# Substitutions in an antibody Fv against a PKD domain-containing protein

The binder covered a stretch of strands and adjoining loops on a PKD domain-containing protein from uncultured Methanospirillum sp. The strands offered a small hydrophobic patch, bordered by polar side chains and exposed backbone.

Target sequence: MIITGIIPSPTPTPVPGEITAAFSADRRSGSAPIQVSFVDQSTGNPTSWVWNLGDGNTSTTRNVTHLYTTQGTYSVGLIVQNSASSGSIEKNGYITVT

Starting heavy chain (HC) and light chain (LC) variable domains: VH: QVQLQQSGAELVRAGSSVKMSCKASGYTFTNHEINWVKQRPGQGLEWIGYIIPKWGYTSYNEKFKGKTTLTVDRSSSTAYMQLRSLTSEDAAVYFCARGKRRSTNSDDDDSQSWGQGTTLTVSS VL: DIQMTQTTSSLSASLGDRVTISCRASQDIDGDLNWYQQKPDGTVKLLIYYASYLESGVPSRFSGSGSGTDYSLTISNLEHEDIATYFCQQHDGNIYTFGGGTKLEIK

Computed backbone of the complex, before any changes:
């Protein structure tokens, strides 16, 4: 069945591009305590952010500044979404605190 | 094929707690969030919250903070919702629903999927 | 939380009609909105995502439009199987609230 005659669709709202999660940090190592600023670099028009900072803390802000107080290595992850799709990235051992 | 199989109907006393389950199959469980939705008889859909199974991160509708706890067991691909301090207002059908696919190059089906619902009855 | 309002709670129409169901958000949600159909037997399915994109397997007589705070679902050439309740849901941020629903009946 189905496609009978052509009625132009309404002009859609521009589609966000496919989401690609990305981020950077202002530093990746230092002596405890160390403050690290993470900046979202994701593309595809995300509308939500969930950070896993690797030390048991999370954040839902687009960019996050976090204080690491304990020596260790920390994996940092970011999940971003909109209603169409989501993207994720995890950088293993990204932060080293001495 | 994606399936979300919810646990059976519950009859529970007011004041007590209940924990219901949503077992996922046919996809990679950690690639999709699980949403929970409430529907009282004759009423609309009410979003409770979601959980990201990979990290256990939860987001709740403010109305349900303190009432609900969402958890997962990754080894059994099962999501759980616990409701506490039950009242007659909690009597409803509860759905679990998978979010759309992650945008990475996943082989998972990208459609949303809903469980069949779990009916909760609360007795005085 | 963002509030979603569907001011029309029920709507009657005839087979073959074009119907439009409206949804308004309490703040700009940048098109991050889904439409769902709940059949009388209780089953729910996604129709439209990101305001205007048709989910796979959904008939092309369904369409979505809108931006900012104002959104619409249109059903062309209404069929008996379209008897259902229709819900909008915003997906902006990490809180995903539903509208109150619009029940569609055939007169």
């Amino acid at each position: 069945m189905i496609i009978t005659g052509i009625i132009p669709s309404p002009t859609p709202t521009p589609v966000p591009g496919e989401i690609t999660a990305a981020f950077s940090a202002d530093r990746r190592s230092g002596s405890a305590p160390i403050q690290v600023s993470f900046v979202d670099q994701s593309t595809g028009n995300p509308t939500s952010w969930v950070w896993n900072l690797g030390d048991g803390n999370t954040s839902t802000t687009r960019n996050v500044t976090h204080l690491y107080t304990t020596q260790g290595t920390y994996s940092v992850g970011l999940i971003v979404q909109n209603s169409a799709s989501s993207g994720s990235i995890e950088k293993n051992g990204y932060i080293t605190v001495t | 094929q994606v399936q979300l199989q919810q646990s059976g109907a519950e009859l529970v006393r007011a004041g007590s707690s209940v924990k219901m389950s949503c077992k996922a199959s046919g996809y990679t469980f950690t690639n999709h969030e699980i949403n929970w939705v409430k529907q009282r008889p004759g009423q609309g859909l009410e979003w409770i919250g979601y959980i990201i199974p990979k990290w256990g991160y939860t987001s709740y509708n403010e109305k349900f903070k303190g009432k609900t706890t969402l958890t997962v067991d990754r080894s059994s691909s099962t999501a759980y919702m616990q409701l506490r301090s039950l009242t007659s207002e909690d009597a409803a059908v509860y759905f679990c629903a998978r979010g759309k696919r992650r945008s990475t190059n996943s082989d998972d089906d990208d459609s949303q999927s809903w469980g069949q619902g779990t009916t909760l009855t609360v007795s005085s | 939380d963002i509030q979603m309002t569907q001011t029309t709670s029920s709507l009657s129409a005839s087979l073959g009609d074009r119907v439009t169901i409206s949804c308004r958000a309490s703040q700009d949600i940048d098109g991050d909105l889904n439409w769902y159909q709940q059949k009388p037997d209780g089953t729910v399915k996604l129709l439209i995502y990101y305001a205007s994109y048709l989910e796979s397997g959904v008939p092309s007589r369904f369409s979505g439009s809108g931006s900012g705070t104002d959104y619409s679902l249109t059903i062309s050439n209404l069929e008996h199987e379209d008897i259902a309740t229709y819900f909008c849901q915003q997906h902006d941020g990490n809180i995903y609230t539903f509208g109150g629903g619009t029940k569609l009946e055939i007169k």

Binder residues carry HC or LC, all others belong to the target, and numbering is sequential along each chain. All structures were predicted, and every outcome reflects a computed assessment of the interface, not a measurement.

At the start, HC Ile52, HC Trp55 and HC Tyr57 gathered over the patch formed by Val50 and Ile79, while HC Lys54 made a salt bridge with Glu90. The light chain lay against Gln81 through Ala84 and also reached Thr47, Val15 and Pro16.

(1) The first variant changed HC Lys100 to Arg and HC Arg102 to Asn, both in CDR-H3. The lysine had only grazed Ser83 and Ala84, and the arginine Ile79 and Ser86 through Ser88. The pair scored above the start and became the baseline. HC Arg100 hydrogen-bonded to the Ala84 backbone, while HC Asn102 rested against Gly17 and bonded to Ser85 through its own backbone. Closer engagement of this region probably outweighed the loss of the Glu90 salt bridge.

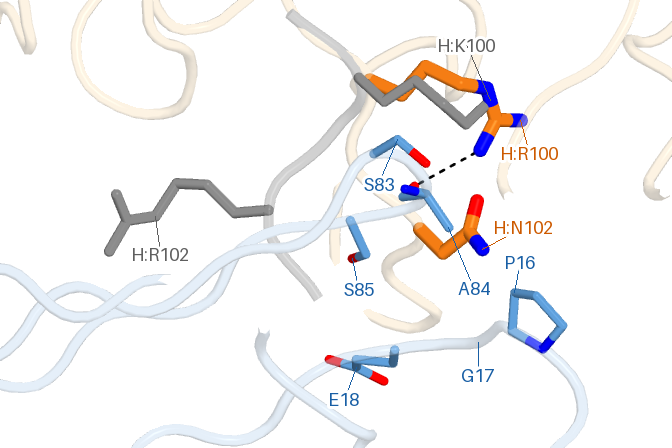
HC Lys100 to Arg and HC Arg102 to Asn near Gly17, Ala84 and Ser85, with old side chains in gray overlaid on the new pose, new ones in orange and target residues in blue. Dashes in these pictures mark polar contacts in a single prediction; the text counts only contacts that most of the models share.

(2) LC Tyr96 to Arg replaced a CDR-L3 residue that hydrogen-bonded to Gln81. The substitution was predicted to boost binding and was kept. The arginine hardly reached Gln81, but HC Glu33 gained a hydrogen bond to it. The benefit may have been indirect, with the positive charge helping to position that glutamate.

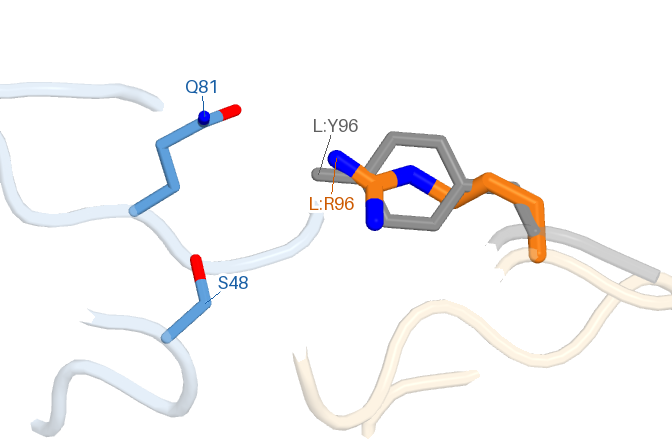
LC Tyr96 to Arg beside Ser48 and Gln81.

(3) HC Thr104 to His was paired with LC Tyr50 to Lys. The threonine had bonded to the Ser88 backbone, and the tyrosine had leaned on Pro16 and Asn82, with a backbone bond to Ser83. This variant scored below the baseline and was dropped. The histidine found no stable partner, and the lysine kept only the backbone bond. LC Arg96 gained a bond to Gln81, but LC Tyr53 let go of Pro14 and Val15, so a looser hold on that loop may explain the result.

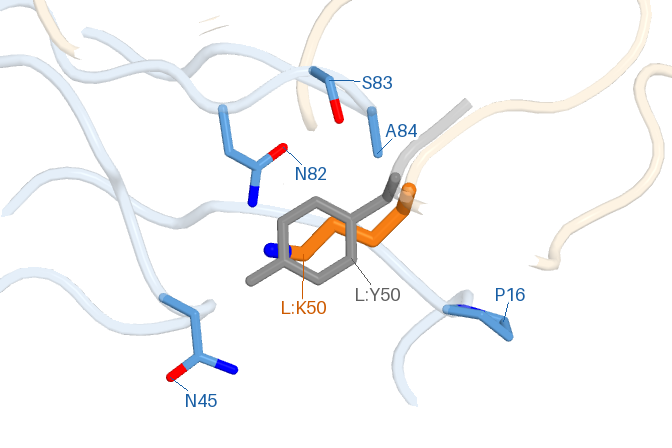
LC Tyr50 to Lys near Pro16, Asn82 and Ser83.

(4) HC Ile52 to Lys and HC Thr104 to Ala altered, respectively, a contact with Val50 and Ile79 and the bond to the Ser88 backbone. The variant was a far poorer predicted binder and was discarded. No reliable binding arrangement emerged. Forcing a charge onto the hydrophobic patch is a plausible cause, although alanine also removed a hydrogen-bonding group.

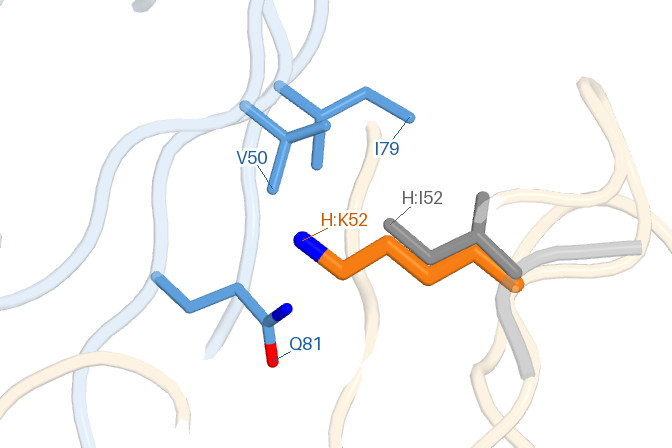
HC Ile52 to Lys, overlaid on the earlier pose, near Val50, Ile79 and Gln81.

(5) Next came HC Asn102 to Tyr, HC Thr104 to His and LC Asp92 to Ser. In the baseline, the asparagine merely brushed Ser86, the threonine bonded to the Ser88 backbone, and the aspartate skimmed Thr47. Together the substitutions were predicted to be advantageous, and all were carried forward. HC Tyr102 lay on Ile79 and Ser86 and paired backbone to backbone with Ser88. HC His104 now bonded to Glu18 and the Ser86 backbone, while LC Ser92 stayed peripheral. The CDR-H3 contacts probably mattered most, and histidine's different behavior in variant 3 suggests that its fit depended on its neighbors.

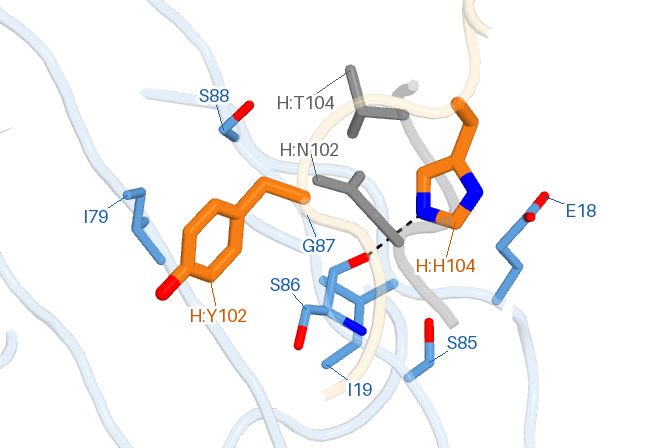
HC Asn102 to Tyr and HC Thr104 to His among Glu18, Ile79, Ser86 and Ser88.

(6) This variant combined HC Tyr57 to Phe, LC Asn34 to Val and LC Arg96 to Pro. The tyrosine had covered Val50, Thr58 and Thr60, while the asparagine bonded to Ser83 and the arginine to Gln81. The combination scored far below the baseline, which stood. The binder could not be placed with confidence. Each substitution removed hydrogen-bonding capacity, and proline may have distorted CDR-L3, but their effects could not be separated.

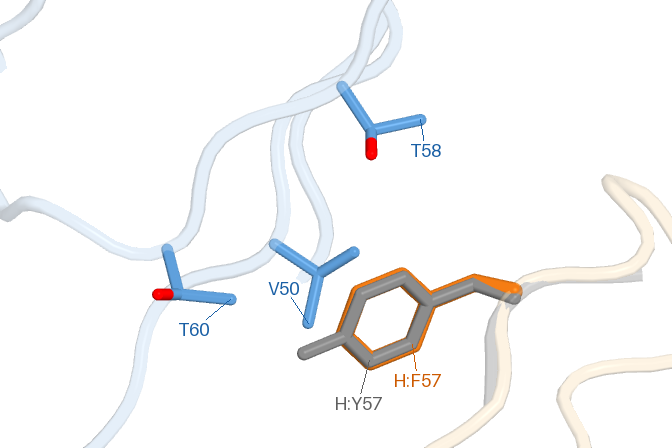
HC Tyr57 to Phe beside Val50, Thr58 and Thr60.

(7) HC Tyr102 to Leu changed the ring lying on Ile79 and Ser86. Alongside it, LC Tyr53 to Phe changed a residue that covered Pro14 through Pro16 and bonded to that loop's backbone. The pair was predicted to diminish binding and was set aside. Leucine kept Ile79 and the Ser88 pairing but lost Ser86, and phenylalanine retained only Pro16. The missing hydroxyl at LC position 53, the smaller side chain at HC position 102, or both may have been responsible.

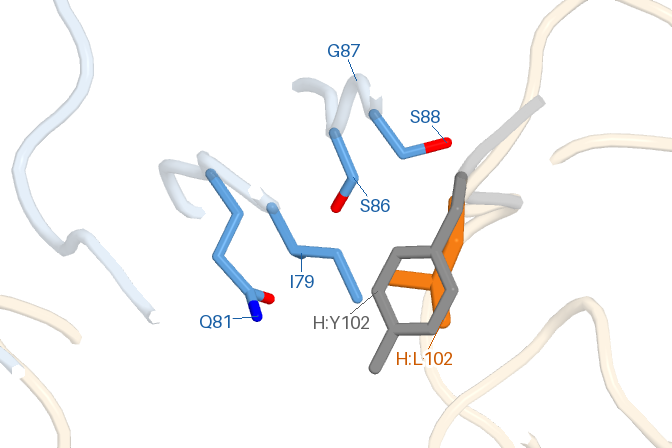
HC Tyr102 to Leu near Ile79, Ser86 and Ser88.

(8) HC Tyr57 to Arg, LC Asn34 to Gln and LC Tyr53 to Phe were tried together. The old residues had engaged the surface around Val50, Ser83 and the Pro14 loop, respectively. The set was predicted to be severely damaging and was not kept. Without a dependable model of the complex, the cause remained uncertain, though disturbing several parts of the interface at once may have been too much.

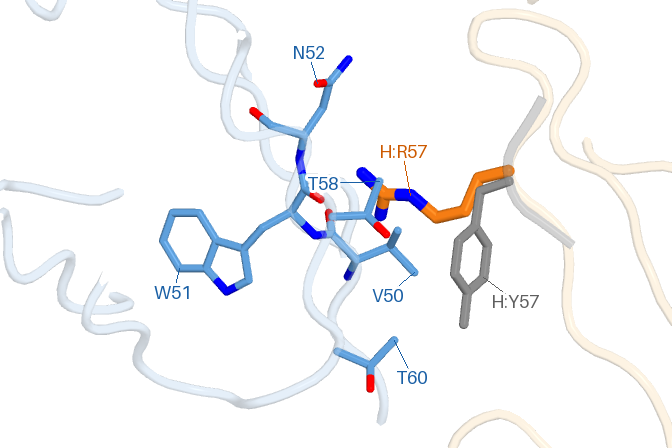
HC Tyr57 to Arg, overlaid on the earlier pose, near Val50, Thr58 and Thr60.

(9) HC Tyr102 to Arg and HC His104 to Arg replaced the ring on Ile79 and the histidine bonded to Glu18 and Ser86. The result was a poorer predicted binder, leaving the baseline unchanged. HC Arg104 formed a salt bridge with Glu18, but HC Arg102 turned toward Val15 and Glu18, giving up Ile79 and the Ser88 pairing. The added charge attraction apparently could not repay the lost strand contacts.

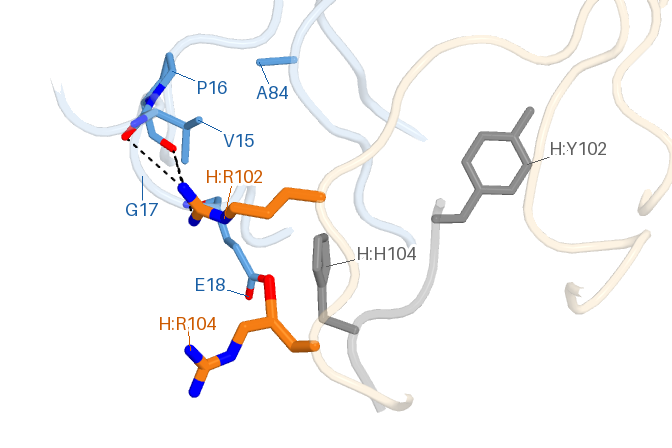
HC Tyr102 to Arg and HC His104 to Arg near Val15 and Glu18, with the old binder overlaid on the new pose.

(10) LC Asp32 to Glu, LC Tyr50 to Lys and LC Gly93 to Asn came as a group. The aspartate had bonded to Thr47 and Ser83, the tyrosine had met Pro16, Asn82 and Ser83, and the glycine had paired with the Thr47 backbone. This variant scored above the baseline and replaced it. LC Glu32 still bonded to Ser83, LC Lys50 lay along Pro16 and Ala84, and LC Asn93 kept the Thr47 pairing while its backbone gained a bond to Ser48. LC Tyr49 also reached Pro16. The added contacts may have helped, but the lysine cannot be credited alone, having also appeared in the lower-scoring variant 3.

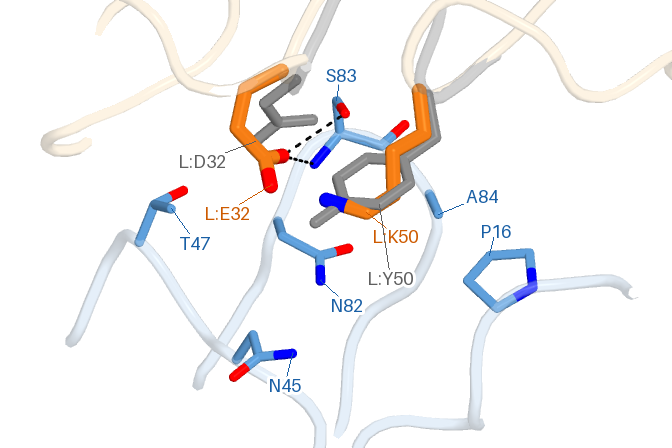
LC Asp32 to Glu and LC Tyr50 to Lys near Pro16, Thr47, Ser83 and Ala84, with the old binder overlaid on the new pose.

(11) HC His104 to Arg was then tried alone, replacing the partner of Glu18 and the Ser86 backbone. It was predicted to be tolerated, scoring about level with the baseline, and histidine stayed. Arginine made a salt bridge with Glu18 and bonded to the Ile19 and Ser86 backbones. Either side chain seemed able to link these segments, which points to HC Tyr102 to Arg as the likelier problem in variant 9.

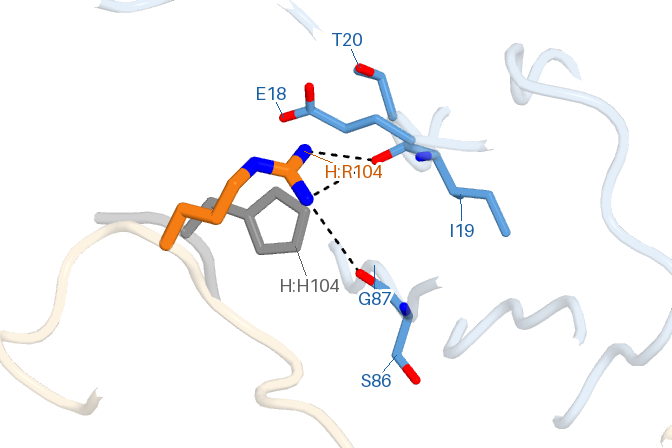
HC His104 to Arg beside Glu18, Ile19 and Ser86.

(12) HC Tyr50 to Val and HC Arg101 to Ser shortened residues with only glancing contacts, the former with Val50 and Gln81, the latter with Glu18 and Ser86. Predicted binding diminished, and neither was adopted. The valine had no consistent target contact, and the serine just reached Ser86. Despite gains elsewhere, HC Tyr57 left Thr60, and HC Lys54 lost the Glu90 salt bridge, which the baseline had regained. The larger residues may have supported their neighbors.

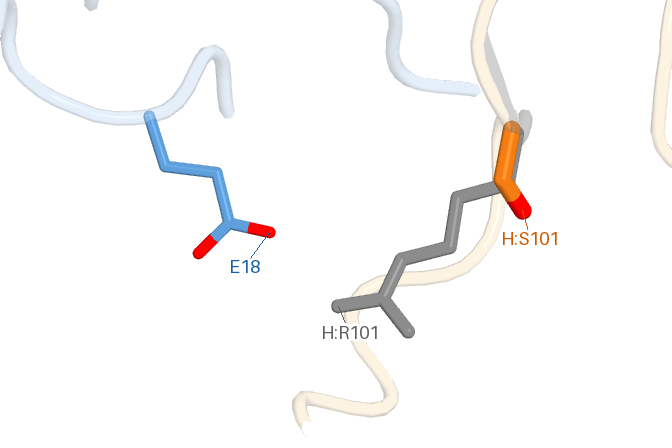
HC Arg101 to Ser near Glu18.

(13) Within CDR-H2, HC Tyr50 to Trp joined HC Lys54 to Arg and HC Tyr57 to Asn. These positions had, in order, grazed Val50 and Gln81, paired with Glu90, and covered Val50, Thr58 and Thr60. The variant scored far below the baseline and was rejected. Tryptophan settled on Val50, arginine kept the salt bridge, and asparagine touched Val50 and bonded to Thr58. However, the Thr60 contact vanished and HC Ile52 left Ile79. Poorer coverage of the patch may have contributed, though the contacts do not fully explain so large a drop.

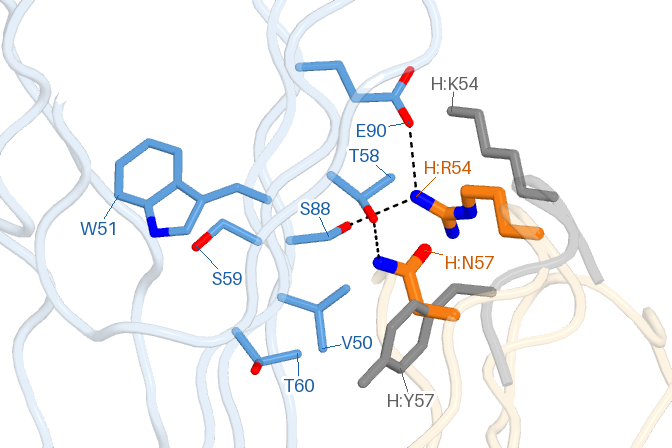
HC Tyr57 to Asn and HC Lys54 to Arg near Val50, Thr58, Thr60 and Glu90.

(14) HC Ile52 to Pro and LC Asn34 to Thr replaced the isoleucine on Val50 and Ile79 and the asparagine bonded to the Ser83 backbone. Predicted to be highly damaging, the pair was abandoned. No trustworthy arrangement was found. Proline may have reshaped CDR-H2, and threonine may have been too short to reach Ser83.

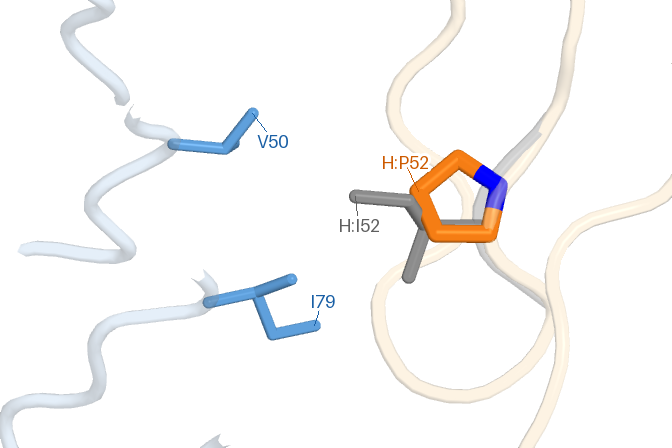
HC Ile52 to Pro, overlaid on the earlier pose, beside Val50 and Ile79.

(15) HC Tyr50 to Trp, HC Tyr57 to Arg and HC Tyr102 to Pro exchanged the tyrosines near Gln81, on Val50 and on Ile79, respectively. A much poorer predicted binder resulted, so the baseline held. The binder shifted on the target, with tryptophan and arginine against Val50 and the arginine also bonded to Thr58. Proline touched Ser85 but lost Ile79 and the Ser88 pairing. Its lack of a backbone NH may have hindered that pairing, although the other substitutions could share the blame.

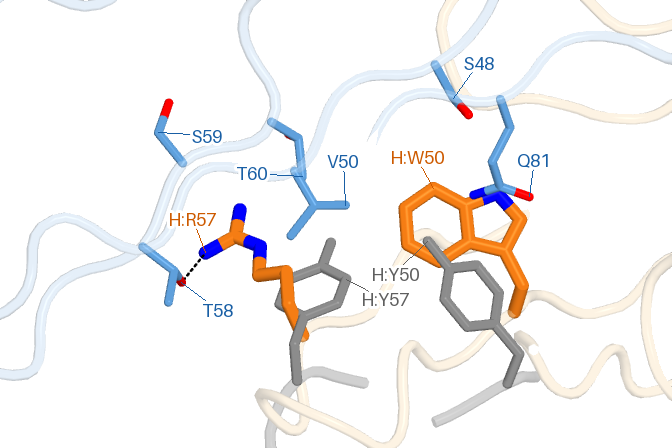
HC Tyr57 to Arg and HC Tyr50 to Trp near Val50, Thr58, Thr60 and Gln81.

(16) HC Tyr50 to Arg changed only the residue that lightly touched Val50 and Gln81. It scored below the baseline and was not retained. Arginine gained a hydrogen bond to Gln81, but LC His91 lost contact with Gln81, HC Tyr57 with Thr60, and LC Asn93 its bond to Ser48. As in variant 12, the tyrosine's value seemed to lie in organizing its surroundings.

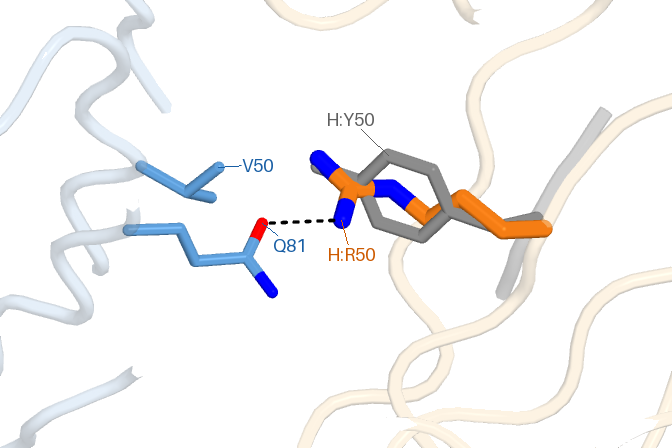
HC Tyr50 to Arg beside Val50 and Gln81.

The best design overall was variant 10, which also carried the substitutions of variants 1, 2 and 5. It scored far above the start, and its interface was predicted with confidence.

Final sequences: VH: QVQLQQSGAELVRAGSSVKMSCKASGYTFTNHEINWVKQRPGQGLEWIGYIIPKWGYTSYNEKFKGKTTLTVDRSSSTAYMQLRSLTSEDAAVYFCARGRRYSHNSDDDDSQSWGQGTTLTVSS VL: DIQMTQTTSSLSASLGDRVTISCRASQDIDGELNWYQQKPDGTVKLLIYKASYLESGVPSRFSGSGSGTDYSLTISNLEHEDIATYFCQQHSNNIRTFGGGTKLEIK

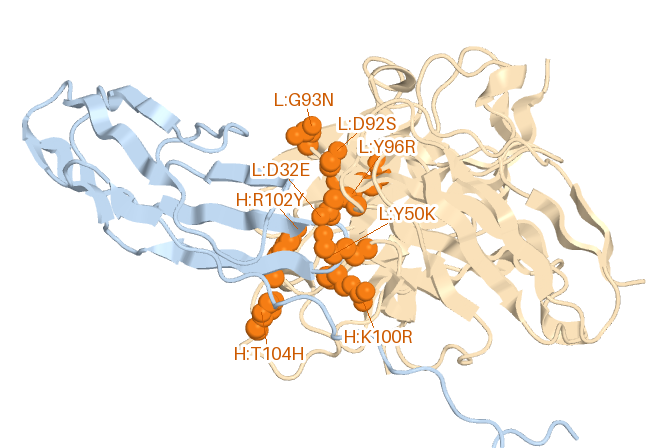
The final complex, with the target in pale blue, the binder in pale orange and side chains that differ from the start as orange spheres.

On this target, the predictions favored hydrophobic and aromatic cover for Val50 and Ile79, supplied by HC Ile52, HC Trp55, HC Tyr57 and HC Tyr102, the last also pairing with the Ser88 backbone. Around that core they favored polar partners: HC Glu33 and LC Arg96 for Gln81, LC Glu32 and LC Asn34 for Ser83, HC Arg100 for the Ala84 backbone, and histidine or arginine at HC position 104 for Glu18. At the edges, LC Tyr53 covered the Pro14 loop, the LC Asn93 backbone held Thr47 and Ser48, and HC Lys54 met Glu90.

The predictions disfavored replacing HC Tyr50, despite its slight direct contact, and placing charged residues, small polar residues or proline at the core positions. Every variant that altered HC Ile52, HC Tyr57 or LC Asn34 scored far lower, even with conservative replacements, though always in company with other substitutions. The favored approach was to preserve that core and its supports while adding hydrogen bonds to the target's exposed backbone.